# Reading a Binder Interface, One Substitution at a Time

The binder covers a patch of its target made from two helical stretches and the loops beside them. The patch is mixed: greasy and aromatic side chains sit next to serines, a histidine, an arginine, a proline and a glycine. The target is the bacterial CinA C-terminal domain-containing protein, and the binder is a small helical protein of 81 residues. Every structure here is a computed model, and every effect on binding reported below comes from a computed interface score, not from an experiment.

Target sequence: MTDKAGLLNSSVVELYSLLHGCGYTFSVAESCTGGGLGAALTSVPGSSRYFKGGVIAYSDEVKRDVLGIPAGLLAQYGAVSEQTAREMSQQVRLLFHSDIGISITGIAGPDGGTSEKPVGLVFISITTPQETVVEECRFGGSREEIRVRSIDRAIVMTVDLLQAL

Starting binder sequence: REPYKDFVEFLADEYRDGDAEISREDVIQQLEEVLELIIEEGGVDEEEREEIREALYELRNVSSDEELEALMEKIMEFFEQ

Folding the sequences together gives this model.
């Protein structure tokens, strides 16, 4: 999904407009999206001024050992939880020394869901210097649709927070 | 339209600041995507659509930084409307 067709959308345009205005940098911590958020946001020439990097924290081991998510938090709440998403965005921000940390963790399917945490459950967190917000999302569709919707929602949430500044 | 104008200004600033990481071709391609995006979103009348088509044609024929700079100014003026 990194060819020129279909990567730019109005939310990406708006995000970079806001970043250009405020000078904030950002970093990403991705799980179920597998690097798709980083790919979408680096498709823009000049993104390196704002994008510091990220972690594809696809396993609990990487969440724990690279992002520094406490093992007790993962044991108690699981990888797909408000608590883990919050910690992921906070830790990636600290790790990369960025102004913004963006995290996505969820169940893209087709397998891996339970009655309590079904396929399509995704937590998205944005940490800024002023606050951390977390959103619980319930997306429908195929594995790829859930991943794309997660990425799009994370960008919109970041735009909304930057507009409120 | 203000976010679009600001985005084009961002591209212009990054190109001018000249860390040599952004080629003229990169900027042209991104500008083409921006213009195609506003057409796809709708909200432009037929006259505006023709202005966009003209700008797309000019982008395909840019051969100098001076031409690119002039075209970016024209595109920013379009988004100011």
């Amino acid at each position: 999904m990194t060819d020129k067709a279909g990567l730019l959308n109005s939310s990406v345009v708006e995000l970079y407009s806001l970043l250009h205005g405020c000078g904030y940098t950002f970093s990403v911590a991705e799980s179920c999206t597998g690097g798709g958020l980083g790919a979408a946001l680096t498709s823009v020439p000049g993104s390196s001024r704002y994008f510091k990097g990220g972690v594809i924290a696809y396993s609990d081991e990487v969440k724990r050992d690279v992002l520094g998510i406490p093992a007790g938090l993962l044991a108690q709440y699981g990888a797909v939880s408000e608590q883990t998403a919050r910690e992921m965005s906070q830790q990636v921000r600290l790790l990369f020394h960025s102004d913004i940390g963006i995290s996505i963790t969820g169940i893209a399917g087709p397998d891996g869901g339970t009655s309590e945490k079904p396929v399509g459950l995704v937590f998205i967190s944005i940490t800024t210097p002023q606050e951390t917000v977390v959103e619980e999302c319930r997306f429908g569709g195929s594995r790829e649709e859930i991943r794309v919707r997660s990425i799009d929602r994370a960008i919109v949430m970041t735009v909304d927070l930057l507009q409120a500044l | 339209r203000e976010p679009y104008k600001d985005f084009v200004e961002f591209l212009a600033d990054e190109y001018r600041d000249g860390d040599a990481e952004i080629s003229r071709e990169d900027v042209i391609q991104q500008l083409e995507e921006v213009l195609e995006l506003i057409i796809e979103e709708g909200g432009v009348d037929e006259e505006e659509r023709e202005e966009i088509r003209e700008a797309l044609y000019e982008l395909r024929n840019v051969s100098s930084d001076e031409e690119l700079e002039a075209l970016m100014e024209k595109i920013m003026e379009f988004f100011e409307q």

Helix 1 of the binder does much of the work. Its F7 and F10 lie among the target's V13, Y16, H20, V44, G46 and Y50, while its E14 and D17 form salt bridges with the target's R49. After a loop, helix 2 reaches the target's P45, L8, N9 and S10. Each variant below changes the working design, which is the best design so far. Try to guess each answer before reading on.

## 1. E14M

Should E14M be prioritized when choosing which binders to make? In the starting design, the binder's E14, on helix 1, lies against the target's G46 and R49 and forms a salt bridge with R49.

There is no particular reason to: predicted binding is unchanged, and the working design stays as it is. M14 still packs against G46 and R49 but has no charge to pair with the arginine. Perhaps its greasy contact makes up for the lost salt bridge.

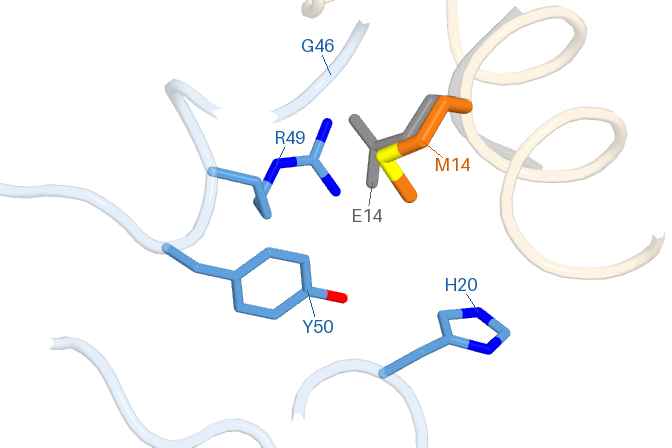
Close-up of E14M, with the old side chain in gray, the new one in orange and the target's H20, G46, R49 and Y50 in blue. These views use one predicted model apiece and draw its polar contacts as dashes; the discussion ignores those that don't recur across predictions.

## 2. L37I

Is the L37I version a better binder than the working design? The binder's L37 is on helix 2, where it packs against the target's L8 and N9.

No, it is predicted to be the poorer binder, by a plain margin, so L37 stays. I37 touches the same two target residues, and the contacts alone don't explain the drop. The two side chains are equally greasy and equal in size but differently branched, so shape may matter here.

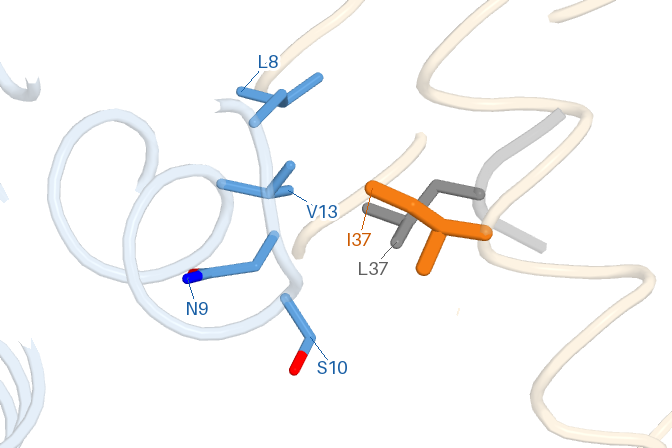
Close-up of L37I, with the target's L8, N9, S10 and V13.

## 3. D6V

Does D6V damage binding to the target? The binder's D6, on helix 1, hydrogen-bonds to the target's S17 and also packs against it.

It doesn't; predicted binding plainly improves, and D6V is carried forward. V6 gives up the hydrogen bond but rests against both S17 and H20, and the binder's neighboring D13 now packs against H20 as well. A likely reason is that a greasy side chain gains more from this contact than the charged aspartate gained from its hydrogen bond.

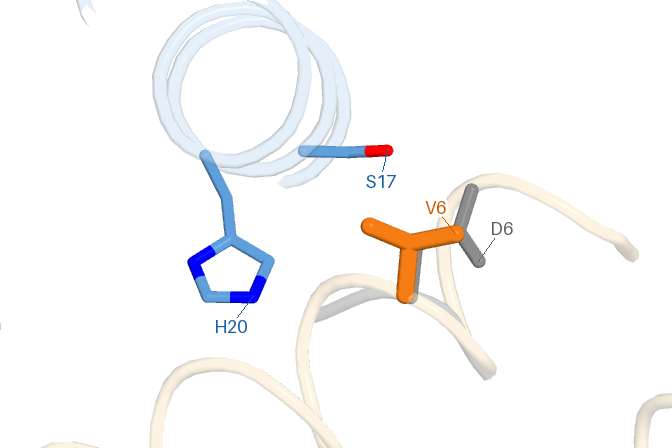
Close-up of D6V, with the target's S17 and H20.

## 4. A20D

Is A20D worth prioritizing? The binder's A20 is in the loop after helix 1, where it only grazes the target's S48.

Not particularly: the model expects binding to stay the same, and the working design keeps A20. D20 makes no lasting contact with the target in this variant. With so little touching before or after, a flat result is unsurprising.

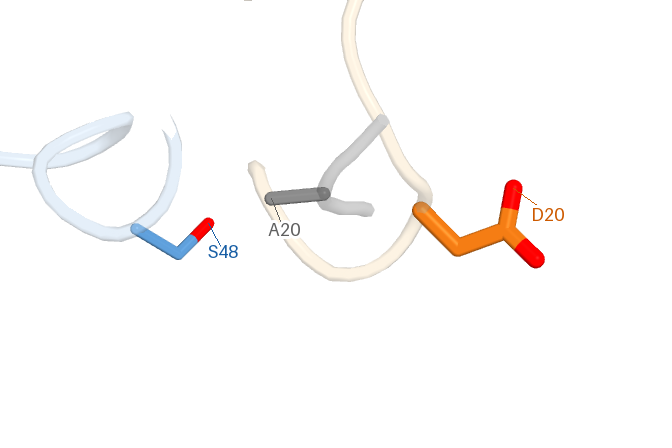
Close-up of A20D, with the target's S48.

## 5. F7V and F10Y

Is the version carrying both F7V and F10Y a better binder than the working design? These two helix 1 residues are central to the interface. F7 packs against the target's V13, Y16 and V44, and F10 against Y16, H20, V44, G46 and Y50.

No, it is a much poorer binder by prediction, and both phenylalanines stay. The model can't place this variant on the target reliably, so its new contacts can't be read. One substitution removes an aromatic ring and the other adds a polar hydroxyl in a largely greasy area. Either could be to blame, and the pair doesn't show which.

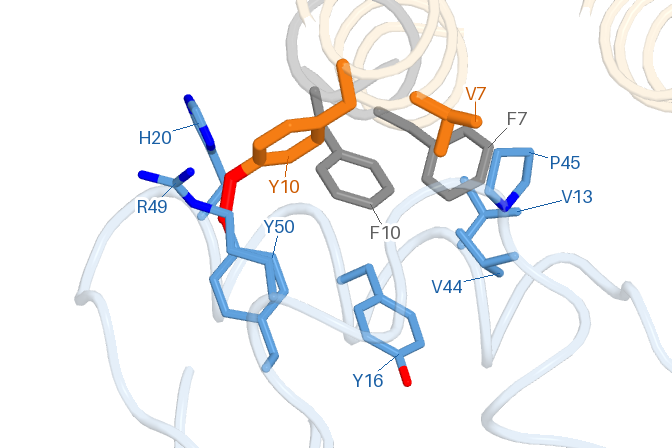
Close-up of F7V and F10Y, with the target's V13, Y16, H20, V44, P45, R49 and Y50.

## 6. I22L

Does I22L damage binding? The binder's I22, in the loop leading to helix 2, packs against the target's P45.

It doesn't; binding is predicted to hold steady, and I22 is kept. L22 packs against the same proline. Both side chains are greasy and of equal size, which probably suffices for this simple contact.

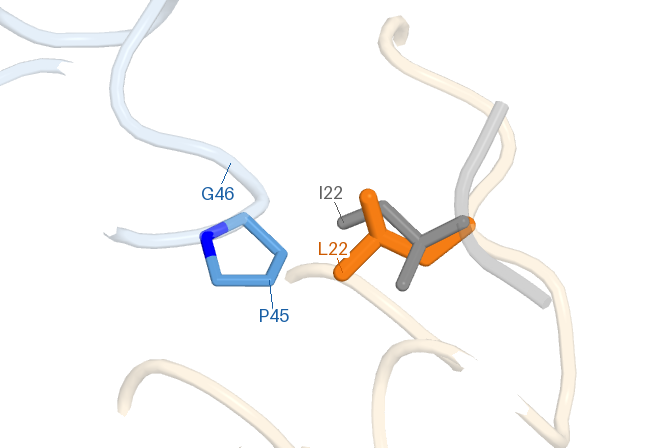
Close-up of I22L, with the target's P45 and G46.

## 7. E14D

Should E14D go on the list of binders to make? The working design still has E14, which packs against the target's G46 and R49 and pairs its charge with R49.

No, deprioritize it: predicted binding falls plainly, and E14 remains. D14 keeps the salt bridge with R49 but loses the packing against both target residues. Aspartate is shorter than glutamate, so it probably covers less of this surface. The charge pair alone doesn't seem to be enough.

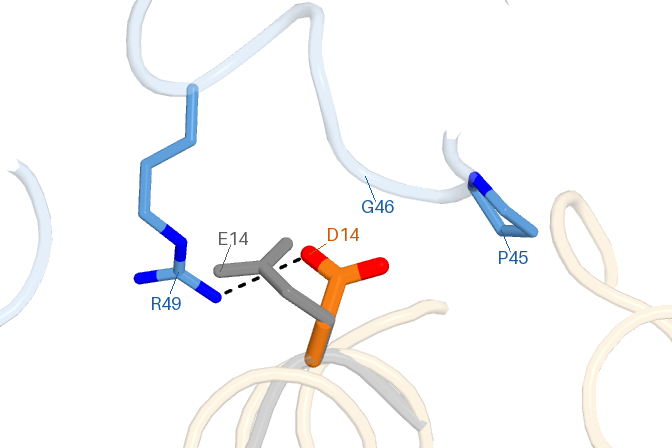
Close-up of E14D, with the target's P45, G46 and R49.

## 8. Y4L and D19Q

Is the version with Y4L and D19Q the better binder? The binder's Y4, near the start of helix 1, packs against the target's V13. D19, in the loop after that helix, has no steady contact with the target.

No, the model rates it far poorer, and neither substitution is carried forward. L4 now only grazes V13, while Q19 touches nothing steadily. The weakened contact makes the loss of tyrosine's large aromatic ring the likelier cause, but the two changes were not separated.

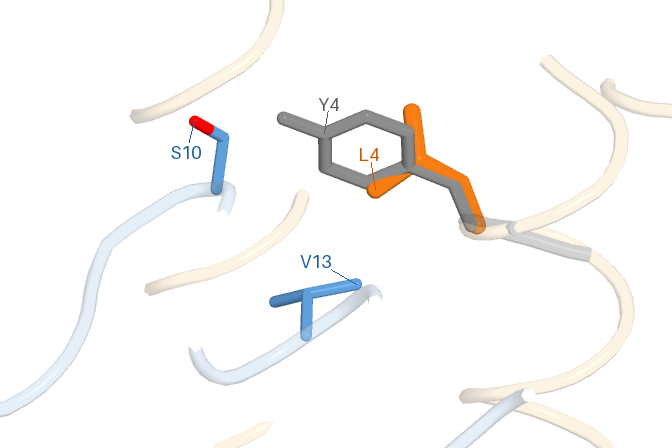
Close-up of Y4L, with the target's S10 and V13.

## 9. D19K

Does D19K, on its own, damage binding? D19 makes no steady contact with the target in the working design.

It doesn't; predicted binding is stable, and D19 stays. K19 has no steady contact either, so reversing the charge at this spot seems to matter little. Elsewhere, the binder's E33 loses its packing against the target's L8, with no visible cost overall.

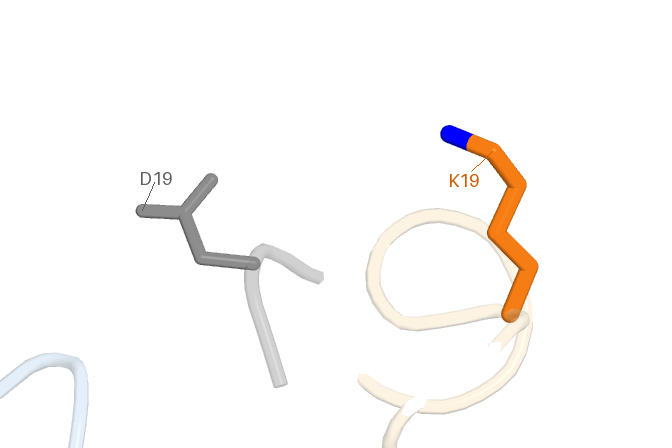
Close-up of D19K, with the old binder laid onto the new pose; no target residue is close enough to be drawn.

## 10. E14V

Should E14V be prioritized? As before, E14 packs against the target's G46 and R49 and forms a salt bridge with R49.

Yes, prioritize it: binding is predicted to rise plainly, and V14 joins the working design. V14 keeps the packing against G46 and R49 without the salt bridge. The backbone of the binder's D13 gains a hydrogen bond to R49, while D26 no longer packs against P45. Greasy packing seems to suit this spot, yet methionine made the same two contacts without a gain, so the contacts don't fully explain valine's advantage.

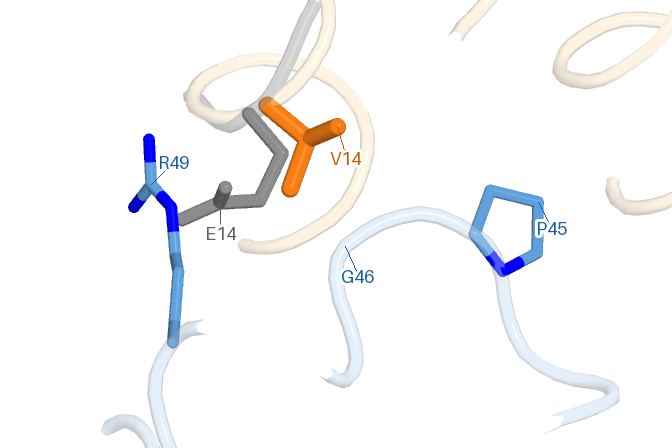
Close-up of E14V, with the target's P45, G46 and R49.

## 11. E9A and V14D

Is the version with E9A and V14D a better binder than the working design? The binder's E9, on helix 1, just brushes the target's H20. V14 packs against G46 and R49.

No, it is predicted to be a far poorer binder, and both residues stay as they are. A9 has no steady contact with the target. D14 restores a salt bridge with R49 but loses the packing, as D14 did before. The hydrogen bond from D13's backbone to R49 also disappears, although D26 packs against P45 again. The lost packing at position 14 is the likelier culprit, but E9A may contribute.

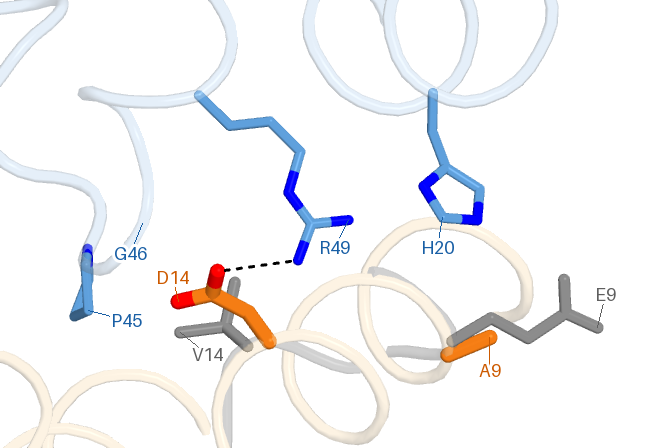
Close-up of V14D and E9A, with the target's H20, P45, G46 and R49.

## 12. Q30T and V34L

Do Q30T and V34L together damage binding? Both positions are on helix 2 of the binder, where Q30 packs against the target's P45 and V34 against its L8.

They don't; binding is predicted to be stable, and neither is adopted. T30 still packs against P45, while L34 reaches V13 as well as L8. The added greasy contact brings no visible benefit, though with two changes at once a small gain and a small loss could cancel.

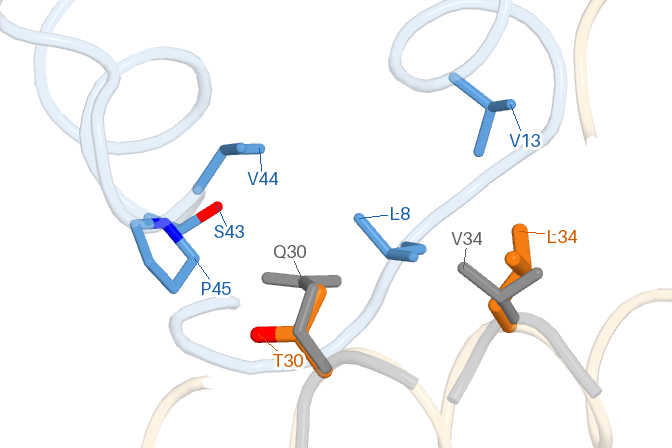
Close-up of Q30T and V34L, with the target's L8, V13, S43, V44 and P45.

## 13. D19L and A20D

Should D19L and A20D, made together, be prioritized? Neither loop residue, D19 or A20, has a steady contact with the target in the working design.

Yes, the pair is predicted to bind plainly better, and both changes are carried forward. L19 packs against the target's G46 and R49, and D20 hydrogen-bonds to S48. D26 regains its packing against P45, while D13's backbone loses its hydrogen bond to R49. Two idle positions now make contact, one greasy and one polar, which probably helps. The credit belongs to the pair, since A20D alone did nothing visible in an earlier working design and D19L was not tried alone.

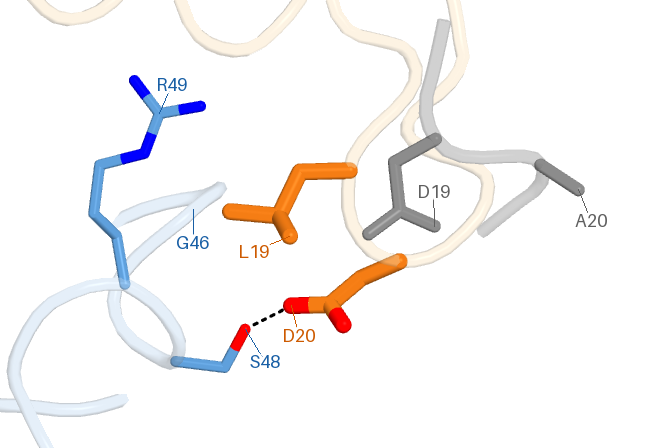
Close-up of D19L and A20D, with the target's G46, S48 and R49.

## 14. L19V

Is the L19V version a better binder than the working design? L19 now packs against the target's G46 and R49.

No, the two are predicted to be on par, and L19 stays. V19 still packs against G46 but no longer against R49. The binder's D17 picks up packing against R49, while F10 loses its contact with G46. Valine is smaller but still greasy, and these small shifts may balance out.

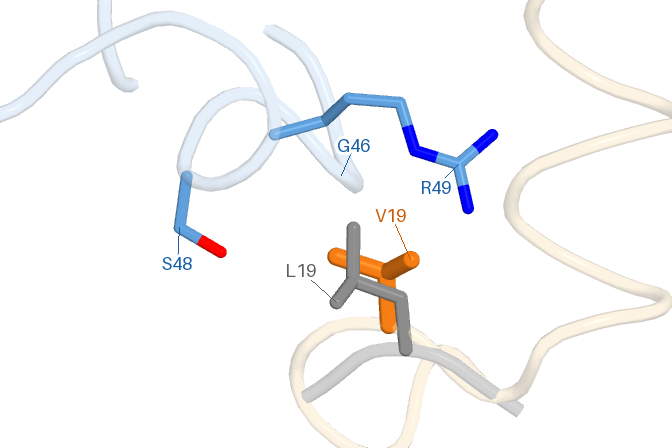
Close-up of L19V, with the target's G46, S48 and R49.

## 15. D13E and I75M

Do D13E and I75M damage binding? The binder's D13, on helix 1, hydrogen-bonds to the target's H20. I75, on helix 4, has no steady contact with the target.

They don't; predicted binding stays level, and the working design is unchanged. E13 keeps the hydrogen bond, packs against H20 and adds a salt bridge with R49, as a longer acidic side chain plausibly could. M75 still touches nothing steadily, and D26 loses its packing against P45. The extra contacts bring no overall gain, and the contacts don't settle why.

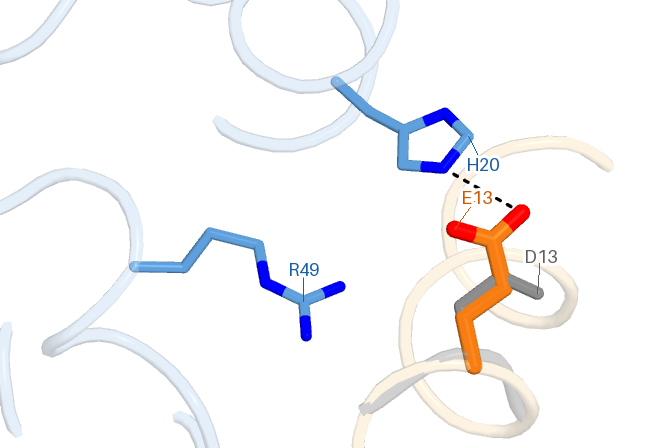
Close-up of D13E, with the target's H20 and R49.

## 16. D13E and V34L

Should D13E be prioritized when it is paired with V34L? D13 hydrogen-bonds to the target's H20, and V34, on helix 2, just grazes L8.

There is no particular reason to: the model sees no change in binding, and neither substitution is kept. E13 again holds H20 and forms a salt bridge with R49, and L34 packs against L8 and V13. D26 again loses P45. More contacts are not always matched by stronger predicted binding, perhaps because gains in one place are offset in another.

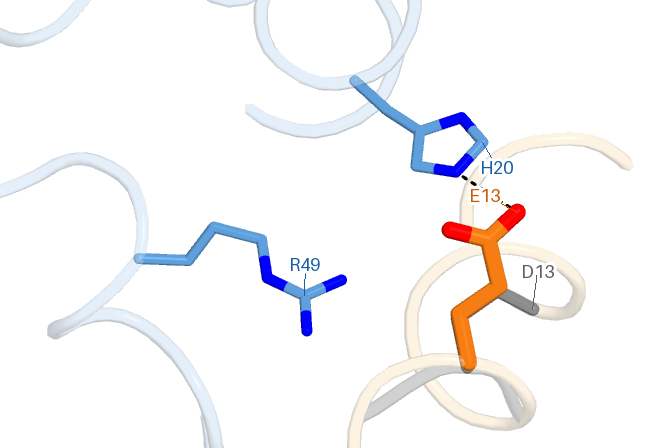
Close-up of D13E, with the target's H20 and R49.

## The overall best design

The best design carries D6V, E14V, D19L and A20D, and its predicted binding is far better than that of the starting design.

Final binder sequence: REPYKVFVEFLADVYRDGLDEISREDVIQQLEEVLELIIEEGGVDEEEREEIREALYELRNVSSDEELEALMEKIMEFFEQ

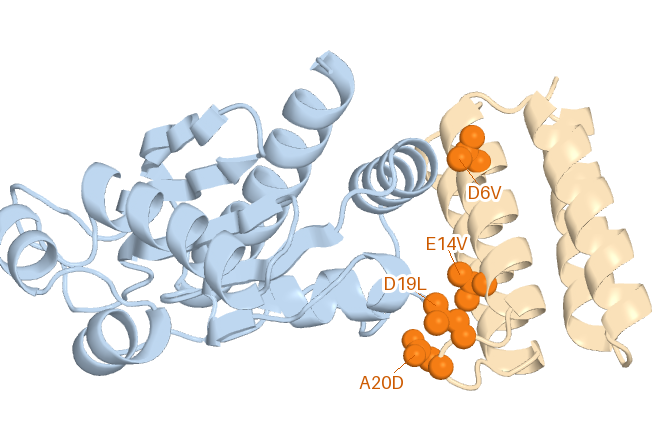
The whole final complex, with the target in pale blue, the binder in pale orange and the side chains that differ from the start as orange spheres.

## What this target wants from a binder

The predictions favor a helix 1 with an aromatic and greasy face. F7 and F10 cover the target's V13, Y16, H20, V44, G46 and Y50, and changing both is predicted to be very costly, though their separate shares are unknown. Y4, against V13, also looks worth keeping, with the caution that its replacement came with a second change.

At position 6, valine is favored over aspartate beside S17 and H20. Position 14 needs a side chain that packs against G46 and R49. Valine does best there, glutamate and methionine are about equal, and aspartate is best avoided even though it keeps a salt bridge with R49.

In the loop, leucine at 19 and aspartate at 20 are favored as a pair, and valine also serves at 19. At 22, either isoleucine or leucine suits P45. On helix 2, leucine at 37 is preferred to isoleucine against L8 and N9. Position 13 accepts either acidic residue, and neither version with leucine at 34 showed a gain.

The broad lesson is to secure the greasy packing first, then add polar contacts at the edges, and not to expect a charge pair to make up for lost packing.